# Editing a nanobody against a LysR substrate binding domain

The target was a LysR substrate binding domain protein from Gammaproteobacteria. The binding site was largely hydrophobic, formed by a helical stretch near the C-terminus and the strands beside it. Nothing was measured in the lab: the structures and the effects of all substitutions were computed.

Target sequence: MAQLDSGKLDCAILAQVKETDPFIVVPLFEEPMKLAIYEGHSWQGRDTIEMNELSGEKLLMLEDGHCLRDQAMGFCFQAGAKEDTHFRATSLETLRNMVAAGSGITLLPDLAVPHESCRDGICYLNCIHPEPKRTVVLVYRPGSPLRGRYEQLAEAIYNLMSSYYSNKAR

Starting nanobody, 118 residues: QVQLVESGGGLVQPGGSLRLSCVDSRSISGIILSNWYRQAPGKERELVAALLGDDHTMYADSVKGRFTISRDNAKNTVYLQMRDLKPEDTAVYYCNLIDLLLVSISPWGQGTQVTVSS

Predicted starting complex, target first:
Amino acid sequence: MAQLDSGKLDCAILAQVKETDPFIVVPLFEEPMKLAIYEGHSWQGRDTIEMNELSGEKLLMLEDGHCLRDQAMGFCFQAGAKEDTHFRATSLETLRNMVAAGSGITLLPDLAVPHESCRDGICYLNCIHPEPKRTVVLVYRPGSPLRGRYEQLAEAIYNLMSSYYSNKAR
Amino acid sequence: QVQLVESGGGLVQPGGSLRLSCVDSRSISGIILSNWYRQAPGKERELVAALLGDDHTMYADSVKGRFTISRDNAKNTVYLQMRDLKPEDTAVYYCNLIDLLLVSISPWGQGTQVTVSS
């Protein structure tokens, strides 16, 4: 957002937060967040977990500056959970490795979750009541002469992701 | 600042083949949506091919069966293999890469010209 505000960027793709005013916002897709737990965790074998069951739990997070971190932190705090401040991952791969090693649990977007319910030492649970979701949007400056280009790009992304999620849903 | 470099265009006869390349030095691990667009003179830019990660593709009807999009993650390079080229494929081709997990997009590059004429 700062680079878009300063005029250094003409458009950006973001996970939508309240800070998108005054830009034009075009929705691209929405996806749920899943709870990632290590194999052998006491919740292994469940299909779902209620968000209020996370109350009092500590979750692993990415370092500051990651959009995914900000989203996961929001759901974490709403559920009454806290960040595990002993470990912050520098990348998504590091975060997965920490979960697989039994260092903690975390929230990941569905795009980061494999088709299998467990893979590579990590099991994934659907979160409910509420289902945590993120919305990814394209934003651009009002009055941009490239509006038509951005709207075509947004439509193409929307259609591709709709097709992807239709195929993933069984 | 992100820089995309498209290459591999050129002049080719109908029925010929070209492979376009797109390099983005800033791309890192994540779920990458890779796109190729083209723009013919006097026309709007159109999506030609898209690849989500390594397993979900979409092609414009006009290029299905002739074009193949792929990605080499080790080289941070996206390819568009074009076969059985036709005069209507003449355009400037642009690539675009989006990291859907970290939510970042490359700016448009200069593109690479493909000209199909006898």

Numbering runs sequentially along each chain and follows no antibody scheme. In the starting model, the nanobody's L33, L52, H56 and M58 lay along the target's helical face, which includes I157, L160, M161 and Y164. CDR3 packed against the target's I13, L14, F29 and L92, and its backbone hydrogen-bonded to target R134.

Every substitution was in the nanobody, and each step was compared with the parent sequence, the best design up to that point.

## Step 1: L52R/V103P/I105V

This combination was predicted to weaken binding, and it gave no reliable pose. Arginine put a charge where L52 had packed on target M161 and Y164. Proline removed a backbone NH beside target I13 and L14, while valine shortened the side chain resting on target A12 and I13. Any of these could have contributed.

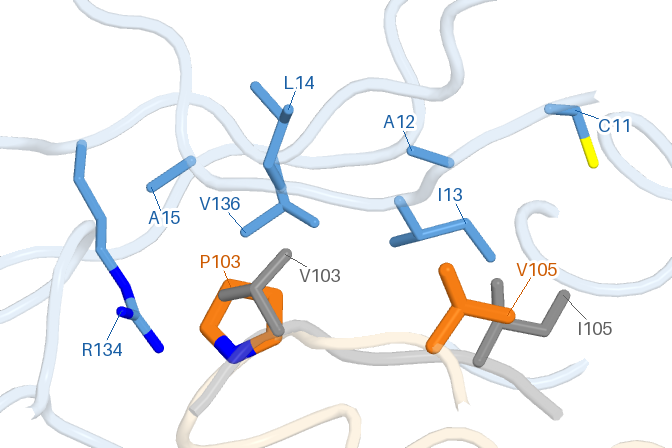
V103P and I105V near target A12, I13 and L14, with old side chains in gray, new ones in orange and target residues in blue. Here and below, any dashes link polar atoms that lie close in one sampled model; some don't hold up in repeat predictions, and the text doesn't count them.

## Step 2: L52M/V103S

Predicted binding was essentially unchanged. Methionine, flexible and nonpolar, kept the contacts with target M161 and Y164 and added L160. Serine traded packing on target I13 for a hydrogen bond to its backbone. However, the nanobody's L100 lost target F29 and its backbone bond to R134, so gains and losses may have cancelled. The parent sequence stayed.

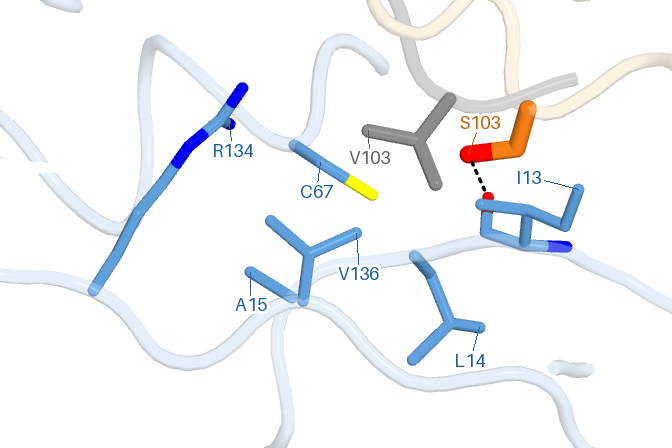
V103S beside target I13, L14 and A15.

## Step 3: I98V/L101Q/V103I

The variant was predicted to bind worse and could not be placed with confidence. I98 had packed on target I13 and I157, and L101 on target L92 and A112. Shortening the first and making the second polar plausibly cost hydrophobic packing, though the effect of V103I could not be separated.

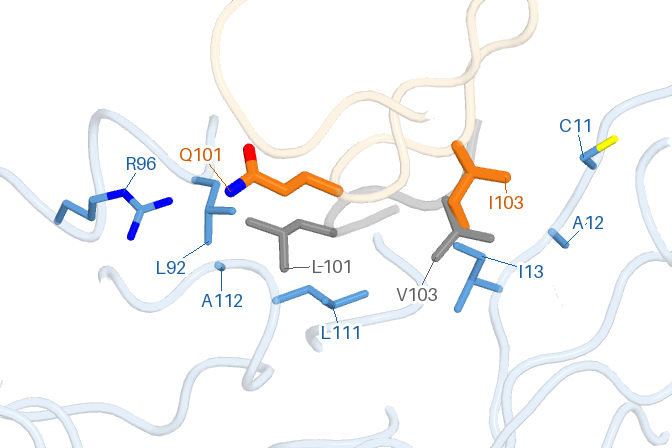
V103I and L101Q with target I13, L92, L111 and A112.

## Step 4: L33R/L101F

This pair was computed to be highly unfavorable, leaving no dependable pose. L33 had rested on target I157 and L160, neither of which could compensate a buried arginine charge. Phenylalanine kept position 101 nonpolar but added bulk near target L92 and A112. This step alone could not tell the two effects apart.

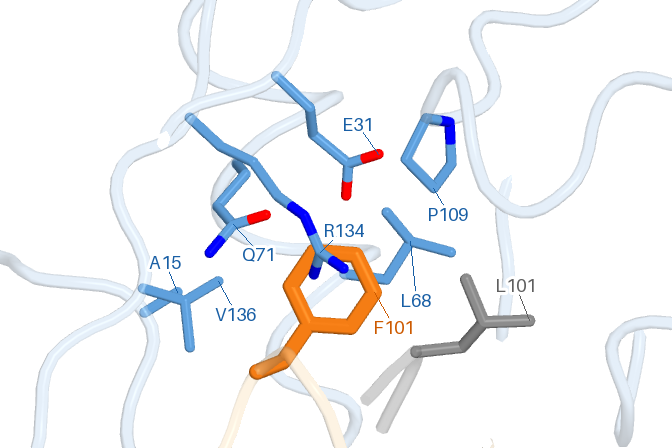
L101F laid onto the parent's pose, near target P109, R134 and V136.

## Step 5: L52W/N96Q

These substitutions were predicted to weaken binding, and the pose became uncertain. Tryptophan may have been too large for the space L52 occupied against target M161 and Y164. N96 had only grazed target L153, so its contacts said little about the longer glutamine.

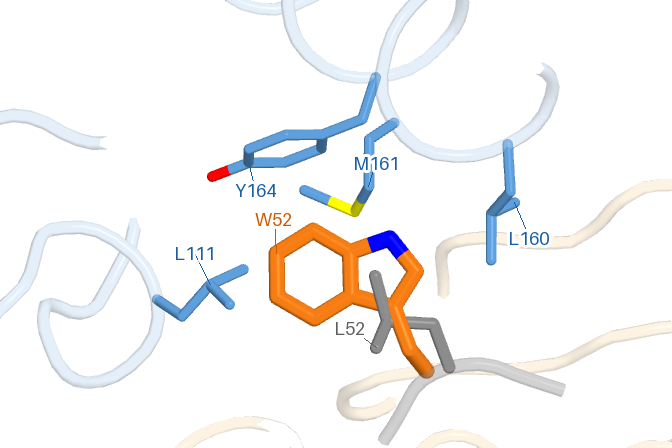
L52W with target L160, M161 and Y164.

## Step 6: I31V/H56F/V103L

This set was predicted to strengthen binding and became the parent sequence. V31 kept the contact with target L111. F56 gave up histidine's hydrogen bond to target S163 and packed on Y164 and N167. L103 retained target I13 and L14 while extending to A15, C67, R134 and V136.

Elsewhere, the nanobody's L52 gained target L160 and its Y37 lost target L153. Leucine's longer reach at 103 is an appealing explanation, but no substitution was tested alone.

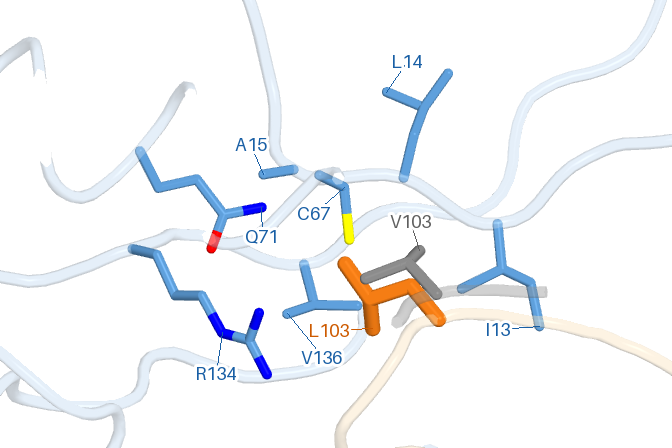
V103L among target I13, L14, A15, C67, R134 and V136.

## Step 7: F56M/N96I/L103N

The resulting design was predicted to bind worse. M56 touched target S163 in place of Y164 and N167, and polar N103 retreated to target I13 and L14. Position 96 made no lasting contact either way, and the nanobody's L101 lost target L111. Much of the newly gained packing was gone, which probably explains the decline.

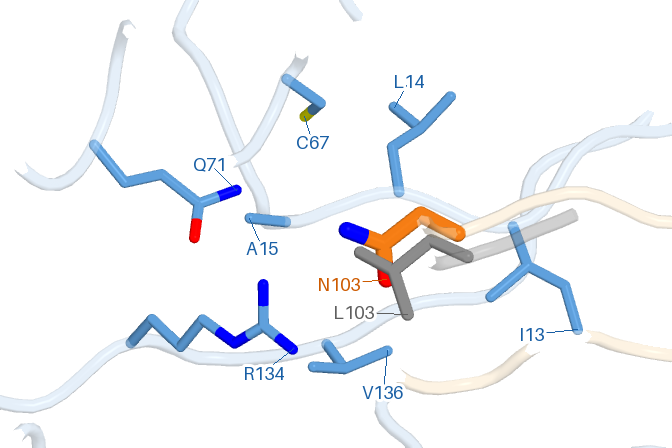
L103N with target I13, L14, C67 and V136.

## Step 8: L101V/L103I/I105T

These changes were computed to be unfavorable. V101 kept leucine's partners, I103 lost only target A15, and T105 let go of faint contacts with target I13 and L153. The pose also shifted, separating the nanobody's L52 from target M161 and its I98 from target L153. The new side chains all branch close to the backbone, which may have altered how CDR3 sat.

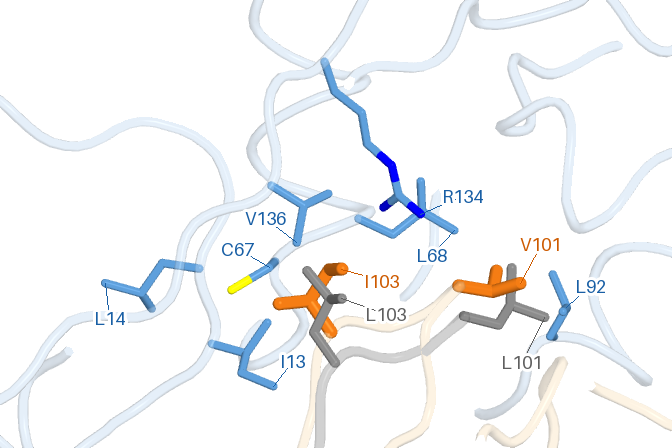
L103I and L101V with target I13, L14, L92 and R134.

## Step 9: L52I/I105P

Weaker binding was predicted, again with a shifted pose. Position 52 moved from target M161 and Y164 toward L153, A156 and I157, keeping L160, while P105 had no stable partner. New contacts formed, including the nanobody's L102 with target L92, but its V31 lost target L111 and its L33 lost target I157. The new arrangement apparently did not repay those losses.

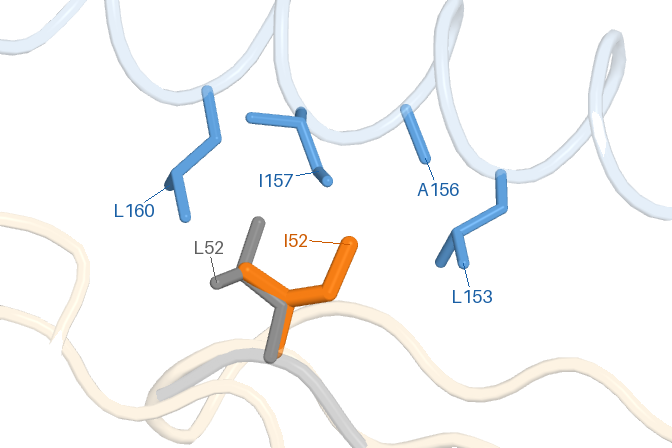
L52I, with the old binder laid onto the new pose, near target L153, A156, I157 and L160.

## Step 10: L100E/I105W

The pair was predicted to weaken binding sharply, and no convincing pose emerged. L100 had packed on target F29 and M161, a nonpolar setting where a carboxylate would be costly to bury. Tryptophan also added considerable bulk where I105 had just brushed target I13 and L153.

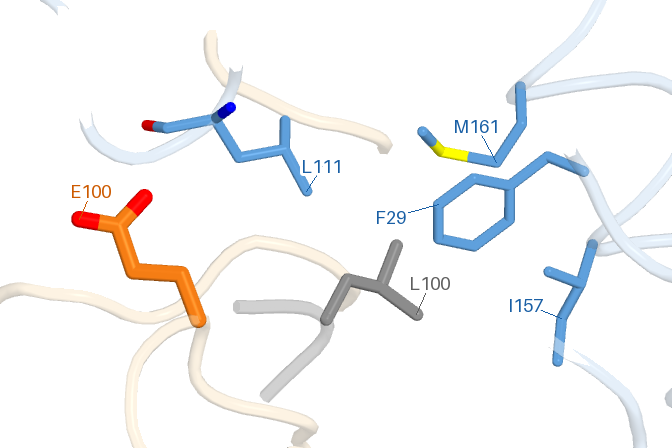
L100E laid onto the parent's pose, near target F29, L111 and M161.

## Step 11: N35D/N96G/L103V

This variant was predicted to bind much worse and had no trustworthy pose. Returning to valine presumably surrendered the reach of L103 toward target C67 and V136, but the starting design had docked with valine there. That suggests a further cost from the charge of D35 near target L153, or from glycine loosening the base of CDR3.

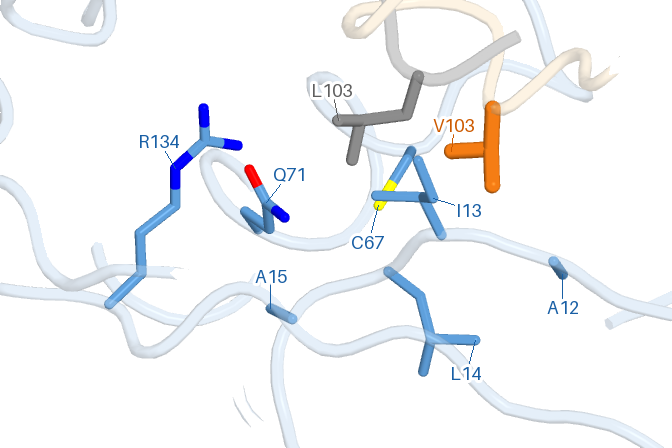
L103V beside target I13, L14, A15 and C67.

## Step 12: N35F/F56L/L100K

The combination was computed to be strongly unfavorable, with no settled pose. Lysine brought a charge to the contact with target F29 and M161, and leucine removed the ring that had lain on target Y164 and N167. F35 added bulk at a position that had scarcely reached target L153. The charge was a plausible culprit, though not an isolated one.

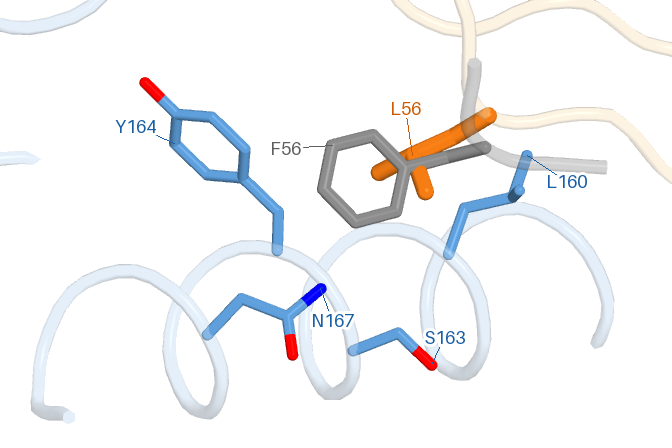
F56L with target L160, S163, Y164 and N167.

## Step 13: F56W/L100Q/I105P

Binding was predicted to weaken greatly, and the complex could not be modelled confidently. Even uncharged glutamine may have been too polar for target F29 and M161. The larger ring facing target Y164 and the proline near target I13 offered other possible causes.

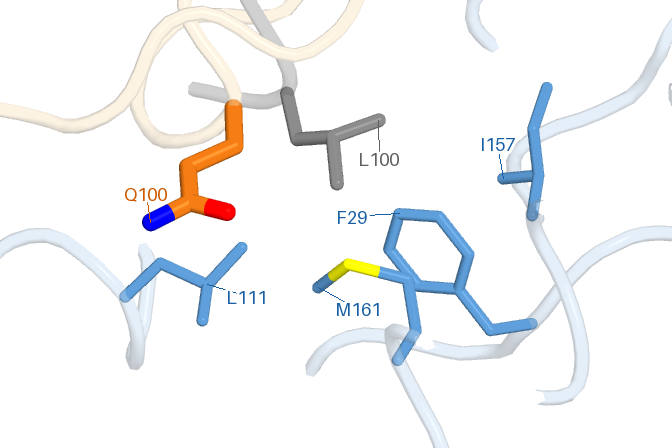
L100Q near target F29, L111, I157 and M161.

## Step 14: A50I/M58I

This double substitution was predicted to bind far worse, without a credible pose. M58 had packed on target L160, and A50 had lightly touched it. Both replacements were hydrophobic, so shape was the likelier problem: branched isoleucines may have crowded a spot that suited a small residue and a flexible one.

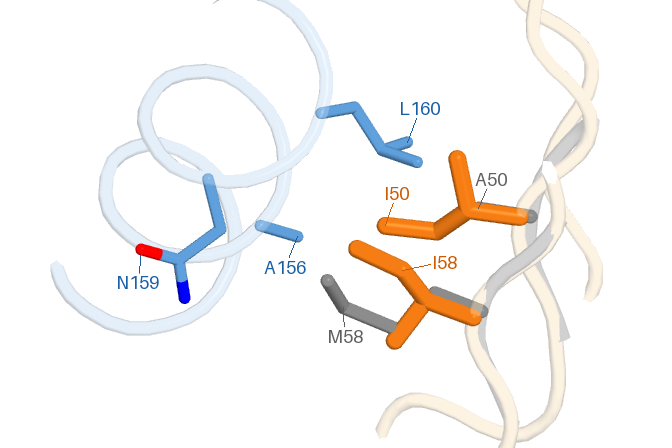
M58I and A50I laid onto the parent's pose, near target A156, N159 and L160.

## Step 15: M58L/N96R/L100E

These substitutions were computed to be very unfavorable and left the pose unresolved. Glutamate again replaced the leucine against target F29 and M161. L58 introduced a branch beside target L160, and R96 added a charge at a position with no regular target partner. Every replacement of L100 had accompanied a large predicted loss, although always alongside other changes.

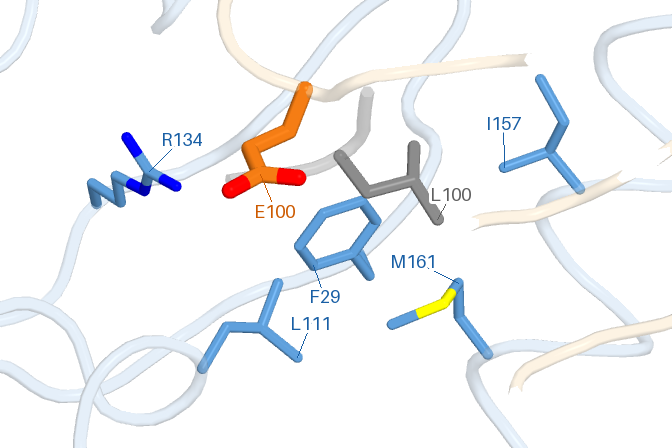
L100E laid onto the parent's pose, with target F29, R134 and M161.

## Step 16: M58K/L101F

The pair was predicted to bind better and was carried forward. Lysine's unbranched chain packed on target L160 as methionine had. F101 gained target L62 and L108 and lost L111, while keeping L92, P109, A112 and the backbone bond to R134. The nanobody's Y37, A50 and L100 gained packing, whereas its L52 and I98 lost some.

A ring could evidently fit at 101. That pointed to L33R as the likelier problem in step 4, although the parent sequence differed.

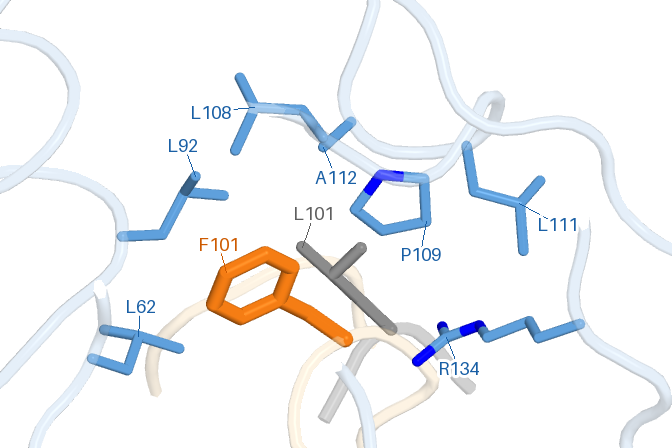
L101F among target L62, L92, L108 and P109.

## Step 17: L33I/L102P/I105L

This set was computed to be favorable and became the new parent sequence. I33 kept target L160 and exchanged I157 for M161. P102 packed on target L62 and D64, where leucine had only skimmed L62 and H66. L105 added target L153 to its contact with I13.

The nanobody's F101 lost target A112 but reached G65 and H66, and its K58 hydrogen-bonded to target S163. Its Y37 and R45 lost packing on target L153 and R149, respectively. Proline may have steadied CDR3 against the target loop, but the gain belonged to the set as a whole.

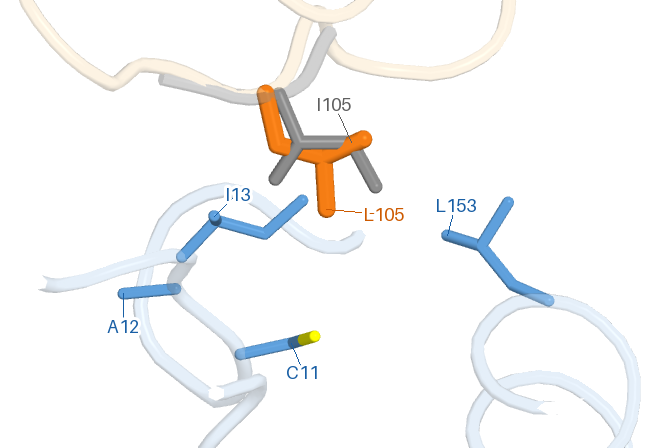
I105L near target I13 and L153.

## Step 18: L51R/L52I/I98V

The variant was predicted to bind much worse. R51 lost leucine's slight contact with target L160, and V98 kept target I13 but no longer reached I157. I52 retained target M161 and Y164 and added L160. The nanobody's I33 lost target L160 and its P102 lost target L62, while its L103 gained target R134. These modest changes did not fully explain so large a drop.

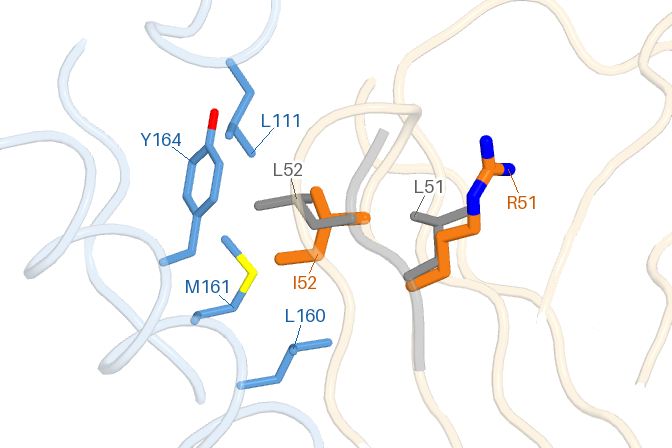
L52I and L51R with target L160, M161 and Y164.

## The final design

The best design came from step 17 and carried I31V/L33I/H56F/M58K/L101F/L102P/V103L/I105L. It was predicted to bind far better than the starting nanobody, with moderate confidence in the modelled interface.

Final sequence: QVQLVESGGGLVQPGGSLRLSCVDSRSISGVIISNWYRQAPGKERELVAALLGDDFTKYADSVKGRFTISRDNAKNTVYLQMRDLKPEDTAVYYCNLIDLFPLSLSPWGQGTQVTVSS

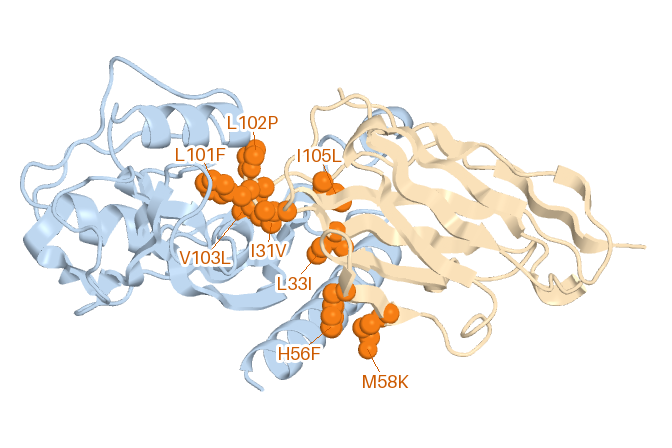
The final complex, with the target in pale blue, the nanobody in pale orange and side chains that differ from the start as orange spheres.

## What this target wants from a binder

The predictions favored nonpolar packing across neighboring surfaces. On the helical face, the nanobody's I33, A50 and L52 covered target L160, M161 and Y164, with an aromatic F56 against Y164 and N167. Position 58 suited a long, unbranched side chain, and lysine could both pack on target L160 and hydrogen-bond to S163.

In CDR3, the favored pattern began with I98 bridging target I13 and I157, and L100 on target F29 with a backbone bond to R134. F101 and P102 met the target loop from L62 to H66, with the ring also reaching L92. Leucines at 103 and 105 covered the strand around target I13.

The predictions argued against polar or charged residues at 100, arginine at 33 or 52, tryptophan or isoleucine at 52, shortening I98, and paired isoleucines at 50 and 58. Because substitutions always came in groups, these preferences remain inferences about computed binding.